Client: A tryptophan sits among the polar side chains of my target site, on a DUF4476 domain-containing protein from Flavobacteriaceae. What does a minibinder need to fit around it?

The target is: MKLTNDQFEASAYIFEKANGNKKTEYEEELIAESGLAELKPNELKIQIINGLNSGLYSDSNERISAYWTLSKIHDTNLIHDFRKWLKTEFENQEPLAVYQLMIALGNLEEPIFNKNRTGSAFNETELNLRDAENYLKSL

The 88-residue starting binder is: MNDKEVKEAEEKLRLQASAELSKLEKMSKGLKAYFKDDIEEAEEKGLGDEDLSPNAKLKKSLQEDVNKAAKLVRQKYDGLIYDVEQSR

Predicted structure:
């Protein structure tokens, strides 16, 4: 099943809640309206992964939402998947998708950014692509 | 920063992100309400994107822009939160 933008946002809140983060009234309402509240978090995770791997999300904005959502799980078992998707997004020259995957990997303590750069480097497209390439070559 | 200061800064950033996203959601709901009749007509007729009325096409374009704005807000705050996590 293809997730909408609201469903990706709700999924991120479901994952954050499962990790113990308190949710605002807005976020709880979005979860309730999403139709996803009855799914176990692991089932939701697998559904999103399968959608990405099957090419269900052709729009880079959809894939960015999916990467953002999955990153909220903080699951080191996703490092291999994030690396695979990073390579594809880099090869397709999708810098915002590359950036999202760099943050996801960095939150899992991967050495994705050059040591003198921070995640606040969102607008530094060429440096992000350089660092992503260097990371991928180091694997 | 110590663990307590990091947790407090992250919570503040998450609240700010939630507030920004809530504003975008209100815009989305307004667009949906403004174009309700055009959307219902398209659904009843099973129309594809190219066959949508001018108003339904406009709503779709505006909704896509709101979705892109939300993406950028999320990326901005993810970067700020990452930076806080890297502080010690």
């Amino acid at each position: 099943m293809k997730l909408t933008n609201d469903q990706f946002e709700a999924s991120a809140y479901i994952f954050e809640k499962a990790n113990g983060n308190k949710k605002t009234e807005y976020e709880e309402e979005l979860i309730a309206e999403s139709g996803l509240a009855e799914l176990k978090p692991n089932e939701l995770k697998i559904q999103i992964i399968n959608g990405l791997n099957s090419g269900l999300y052709s729009d880079s904005n959809e894939r960015i939402s999916a990467y953002w959502t999955l990153s909220k799980i903080h699951d080191t078992n996703l490092i291999h998947d994030f690396r695979k998707w990073l390579k594809t997004e880099f090869e397709n020259q999708e810098p915002l998708a590359v950036y999202q995957l760099m943050i996801a990997l960095g939150n899992l303590e991967e050495p994705i950014f050059n040591k003198n750069r921070t995640g606040s480097a969102f607008n530094e497209t060429e440096l992000n692509l350089r660092d992503a390439e260097n990371y991928l070559k180091s694997l | 920063m110590n663990d307590k200061e990091v947790k407090e800064a992250e919570e503040k950033l998450r609240l700010q992100a939630s507030a920004e996203l809530s504003k975008l959601e209100k815009m989305s709901k307004g667009l949906k309400a403004y174009f309700k009749d055009d959307i219902e007509e398209a659904e009843e007729k099973g129309l594809g994107d190219e066959d949508l009325s001018p108003n339904a096409k406009l709503k779709k374009s505006l909704q896509e822009d709101v979705n892109k704005a939300a993406k950028l807000v999320r990326q901005k705050y993810d970067g700020l939160i990452y930076d806080v996590e890297q502080s010690r």

Consultant: The binder's second helix meets that tryptophan, W68, through R74 and D78, with Q75 and Y82 making further contacts nearby. Its first helix lies against target Y26. All structures here are computed, and every outcome comes from comparing predicted interfaces, not from measurement.

Client: Take K to F at position 68, in the binder's second helix. The lysine only grazes target N61.

Consultant: This variant ranks better and becomes the parent sequence. F68 also just grazes N61, but binder R74 gains a salt bridge to target E9 and binder D78 meets target I103, while binder L21 leaves target Y26. The benefit may come from a small shift in how the helices sit.

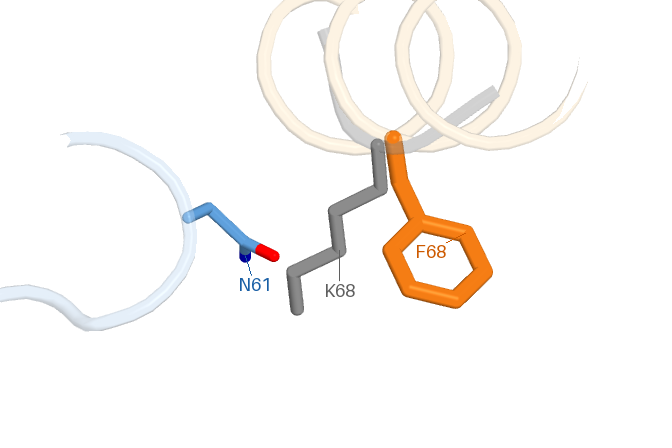
K to F at position 68 beside target N61, with the old side chain gray, the new one orange and target residues blue. These views use one predicted model apiece and draw its polar contacts as dashes; the text counts only contacts that most of the models share.

Client: What about D to Q at position 83? Near the end of that helix, the aspartate rests against target T118 and hydrogen-bonds to the backbone of G119.

Consultant: It ranks about the same, so D83 stays. Glutamine loses the hydrogen bond and only brushes T118, and binder Y82 loses target G119. Meanwhile, binder K71 gains a hydrogen bond to target N61, and binder Q75 reaches target F122. The gains and losses plausibly cancel.

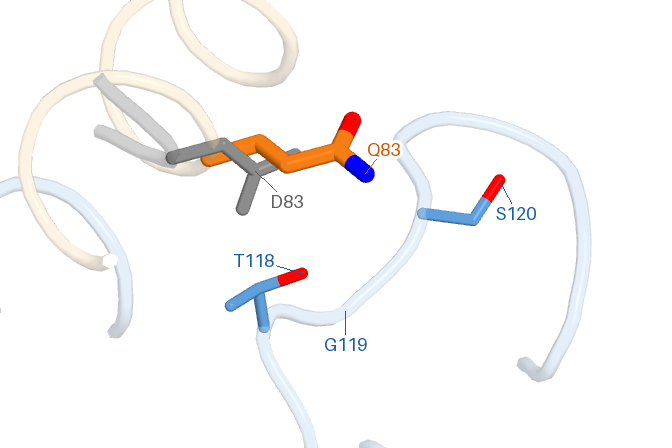
D to Q at position 83, with target T118, G119 and S120.

Client: And Q to N at position 75? This second-helix glutamine lies against target Y99 and hydrogen-bonds to Q100 and the backbone of L96.

Consultant: That ranks far worse. N75 touches target Y99 and F122 but makes neither hydrogen bond, and binder N67 loses target N5. Asparagine offers the same amide on a chain one carbon shorter, so reach is the likely problem.

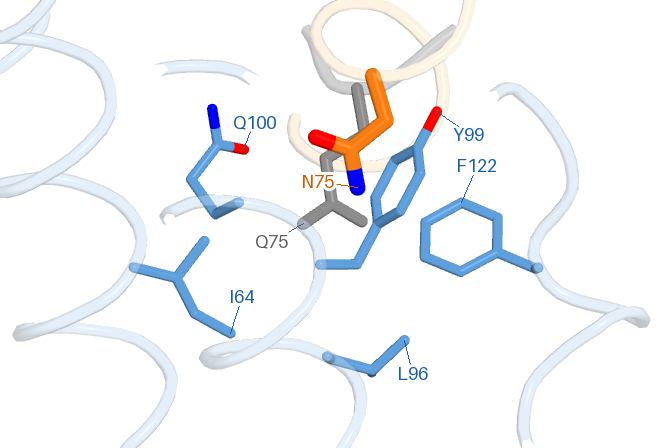
Q to N at position 75, with target L96, Y99, Q100 and F122.

Client: In the first helix, R14 makes only glancing contact with target E16 and N21. How does R to L at position 14 fare?

Consultant: Far worse than the parent sequence. The binder has no reliable placement on the target, so there are no new contacts to read. The arginine's faint contacts don't explain so large a drop.

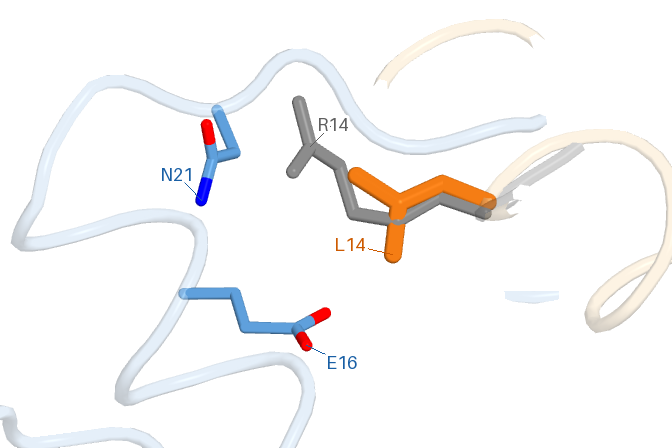
R to L at position 14, laid onto the parent sequence's pose, with target E16 and N21.

Client: Back in the second helix, what of Y to T at position 82? The tyrosine lies across target I103, G106, F113 and G119.

Consultant: The variant ranks far worse, and its binding arrangement is uncertain. Glycines leave room for a broad ring to settle beside the hydrophobic I103 and F113, and a small threonine probably cannot cover that surface.

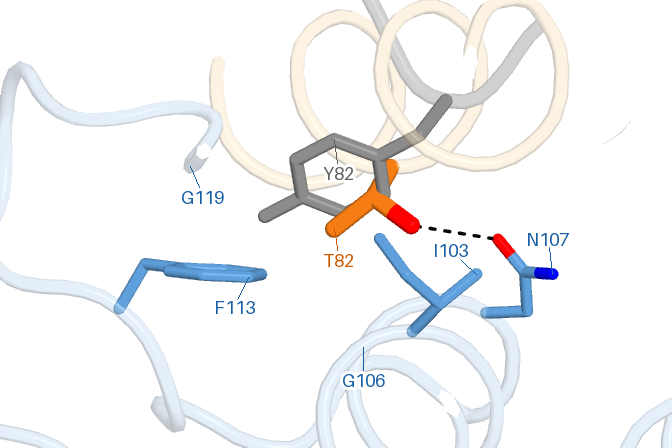
Y to T at position 82, with target I103, G106, F113 and G119.

Client: Suppose the arginine skimming target E16 and N21 becomes a neutral polar residue, R to Q at position 14.

Consultant: This ranks far worse too, with no dependable docking. Glutamine can form hydrogen bonds, so polarity alone seems unable to replace the arginine.

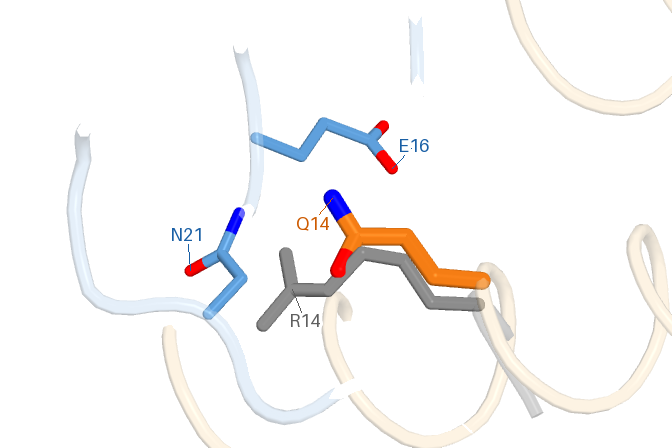
R to Q at position 14, with target E16 and N21.

Client: Consider R to I at position 74. This second-helix arginine leans on target W68, hydrogen-bonds to N5 and S65, and pairs with E9.

Consultant: Isoleucine ranks far worse, and the prediction cannot place the binder with confidence. A short, branched hydrocarbon supplies neither the charge nor the hydrogen bonds, which likely accounts for the loss.

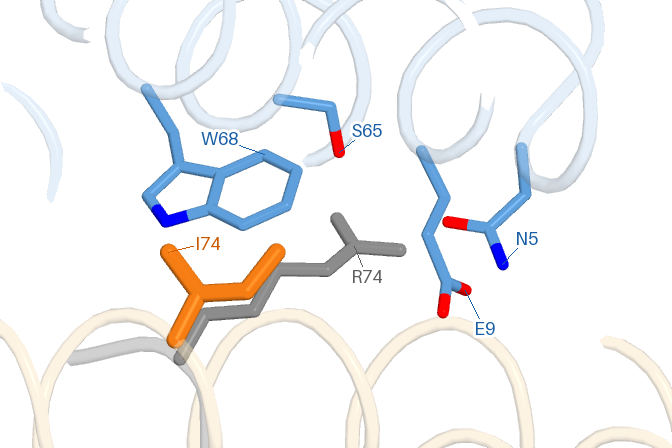
R to I at position 74, laid onto the parent sequence's pose, with target N5, E9, S65 and W68.

Client: How about R to M at position 14, where the arginine lightly touches target E16 and N21?

Consultant: Methionine ranks far worse and leaves the complex unsettled. A long, flexible side chain apparently isn't enough either.

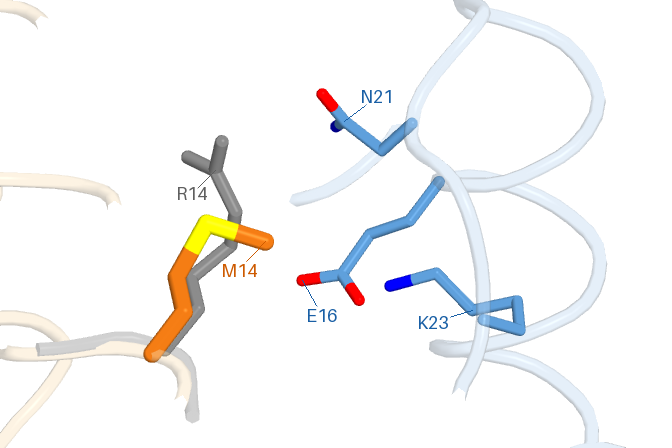
R to M at position 14, laid onto the parent sequence's pose, with target E16, N21 and K23.

Client: What does L to Q at position 80 do? That second-helix leucine just brushes target S120.

Consultant: The ranking hardly moves, and the parent sequence keeps L80. Glutamine makes no consistent contact with the target, which suggests the position contributes little to the interface.

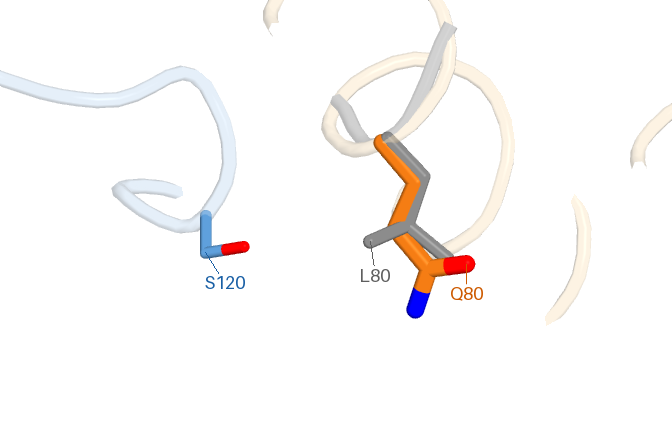
L to Q at position 80, with target S120.

Client: And R to K at position 74, replacing the arginine that engages target N5, E9, S65 and W68?

Consultant: It ranks far worse, without a trustworthy bound structure. Since lysine keeps the charge, this result and the isoleucine one point to arginine's flat guanidinium group, which can lie against a ring while donating hydrogen bonds in several directions.

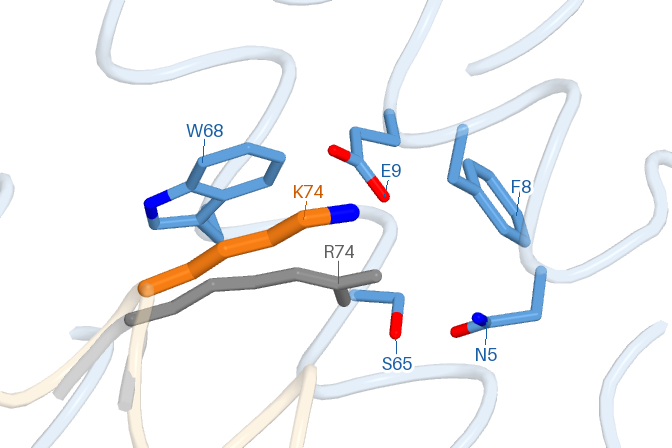
R to K at position 74, laid onto the parent sequence's pose, with target N5, E9, S65 and W68.

Client: One helical turn along is D to N at position 78. The aspartate hydrogen-bonds to target W68 and Q100, forms a salt bridge with K72 and touches I103.

Consultant: That mutation ranks far worse, and no clear binding geometry emerges. Asparagine is nearly the same size but neutral, so losing the charge opposite target K72 is the likeliest cause.

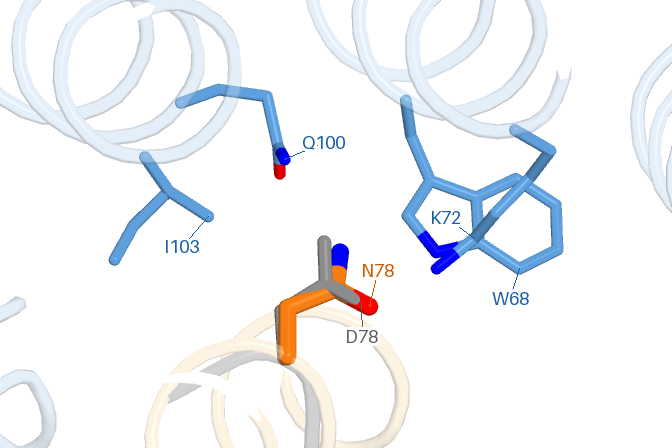
D to N at position 78, laid onto the parent sequence's pose, with target W68, K72, Q100 and I103.

Client: What happens with Y to I at position 82, where the ring covers target I103, G106, F113 and G119?

Consultant: The result ranks far worse. I82 keeps I103 and G106 and adds target N107, but misses F113 and G119. Hydrogen bonds also disappear from binder R74, Q75 and D78 to target S65, L96 and Q100, respectively. Together with the threonine result, this suggests the ring helps seat the whole helix.

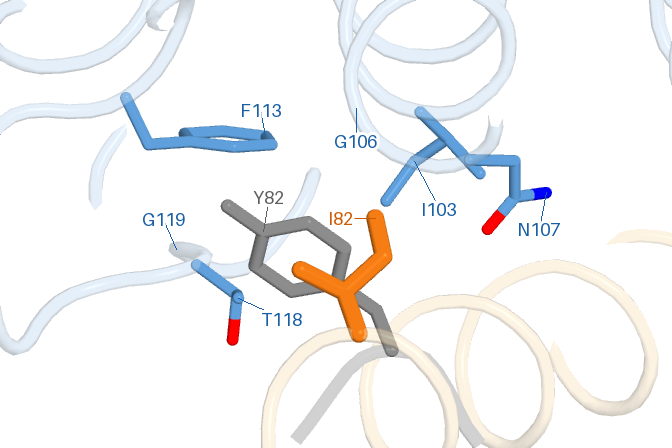
Y to I at position 82, with target I103, G106, N107, F113 and G119.

Client: And R to D at position 14, reversing the charge at that light contact with target E16 and N21?

Consultant: Aspartate ranks far worse, again with no reliable placement. Leucine, glutamine, methionine and aspartate all remove a positive charge, so attraction to this acidic target may matter. Arginine could also support the binder's own fold; the contacts don't settle it.

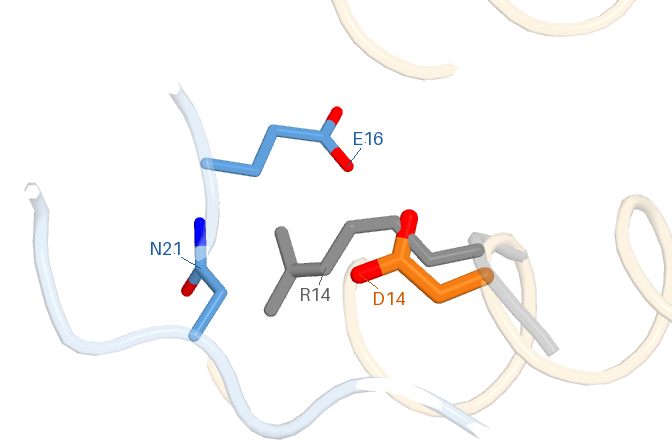
R to D at position 14, laid onto the parent sequence's pose, with target E16 and N21.

Client: How does K to Y at position 59 compare? That second-helix lysine has no lasting contact with the target.

Consultant: It ranks better, so Y59 joins F68 in the parent sequence. The tyrosine has no lasting target contact either, which leaves the gain unexplained by the interface.

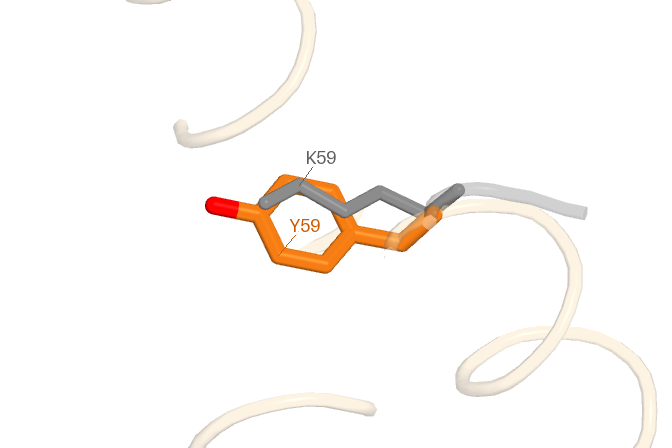
K to Y at position 59, with no target residue close enough to draw.

Client: What about K to I at position 71? In the same helix, this lysine sits against target N61 and I64.

Consultant: Isoleucine ranks better and is carried forward. It touches the same residues, while binder F68 now meets target L96 and binder L72 meets target F122. A hydrophobic side chain probably suits I64 better than a charged one. Binder E25 also comes near the like charge of target E9, a possible cost.

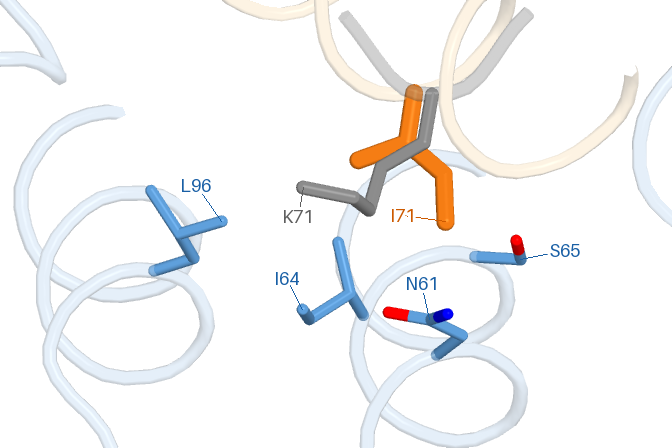
K to I at position 71, with target N61, I64, S65 and L96.

Client: And D to E at position 78? The aspartate still bonds to target W68 and Q100, pairs with K72 and contacts I103.

Consultant: The two rank about level, so D78 remains. Glutamate keeps the salt bridge and rests against W68 and I103, but loses both hydrogen bonds. Set beside asparagine, it suggests that charge matters more here than exact length.

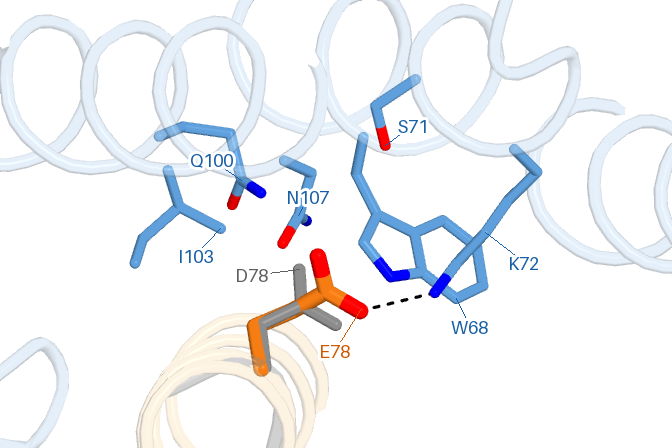
D to E at position 78, with target W68, K72, Q100 and I103.

Client: Which design ranks best overall?

Consultant: The one combining K to F at position 68, K to Y at position 59 and K to I at position 71. It ranks far better than the start, and its interface is confidently predicted.

Its sequence is: MNDKEVKEAEEKLRLQASAELSKLEKMSKGLKAYFKDDIEEAEEKGLGDEDLSPNAKLYKSLQEDVNFAAILVRQKYDGLIYDVEQSR

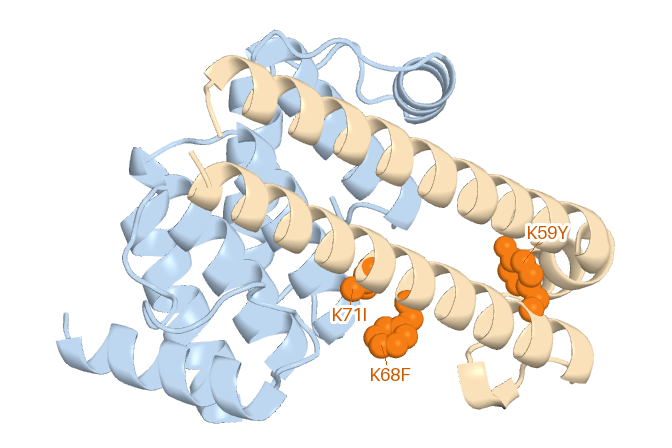
The final complex, with the target pale blue, the binder pale orange and side chains that differ from the start as orange spheres.

Client: So what does this target want from a binder?

Consultant: The predictions favor an interface carried by the second helix. They call for arginine at 74 against target W68 and S65, and a negative charge at 78, from aspartate or glutamate, facing target K72. They also favor glutamine at 75 to reach target L96 and Q100, and tyrosine at 82 to span target I103, G106 and F113.

Isoleucine at 71, phenylalanine at 68 and tyrosine at 59 are each preferred to lysine, and arginine at 14 to every replacement tried, though the reasons at 14 and 59 are unclear. Positions 80 and 83 tolerate glutamine. The changes to avoid, as modelled, are shortening 75, neutralizing 78, removing the ring at 82 and replacing the arginine at 14 or 74.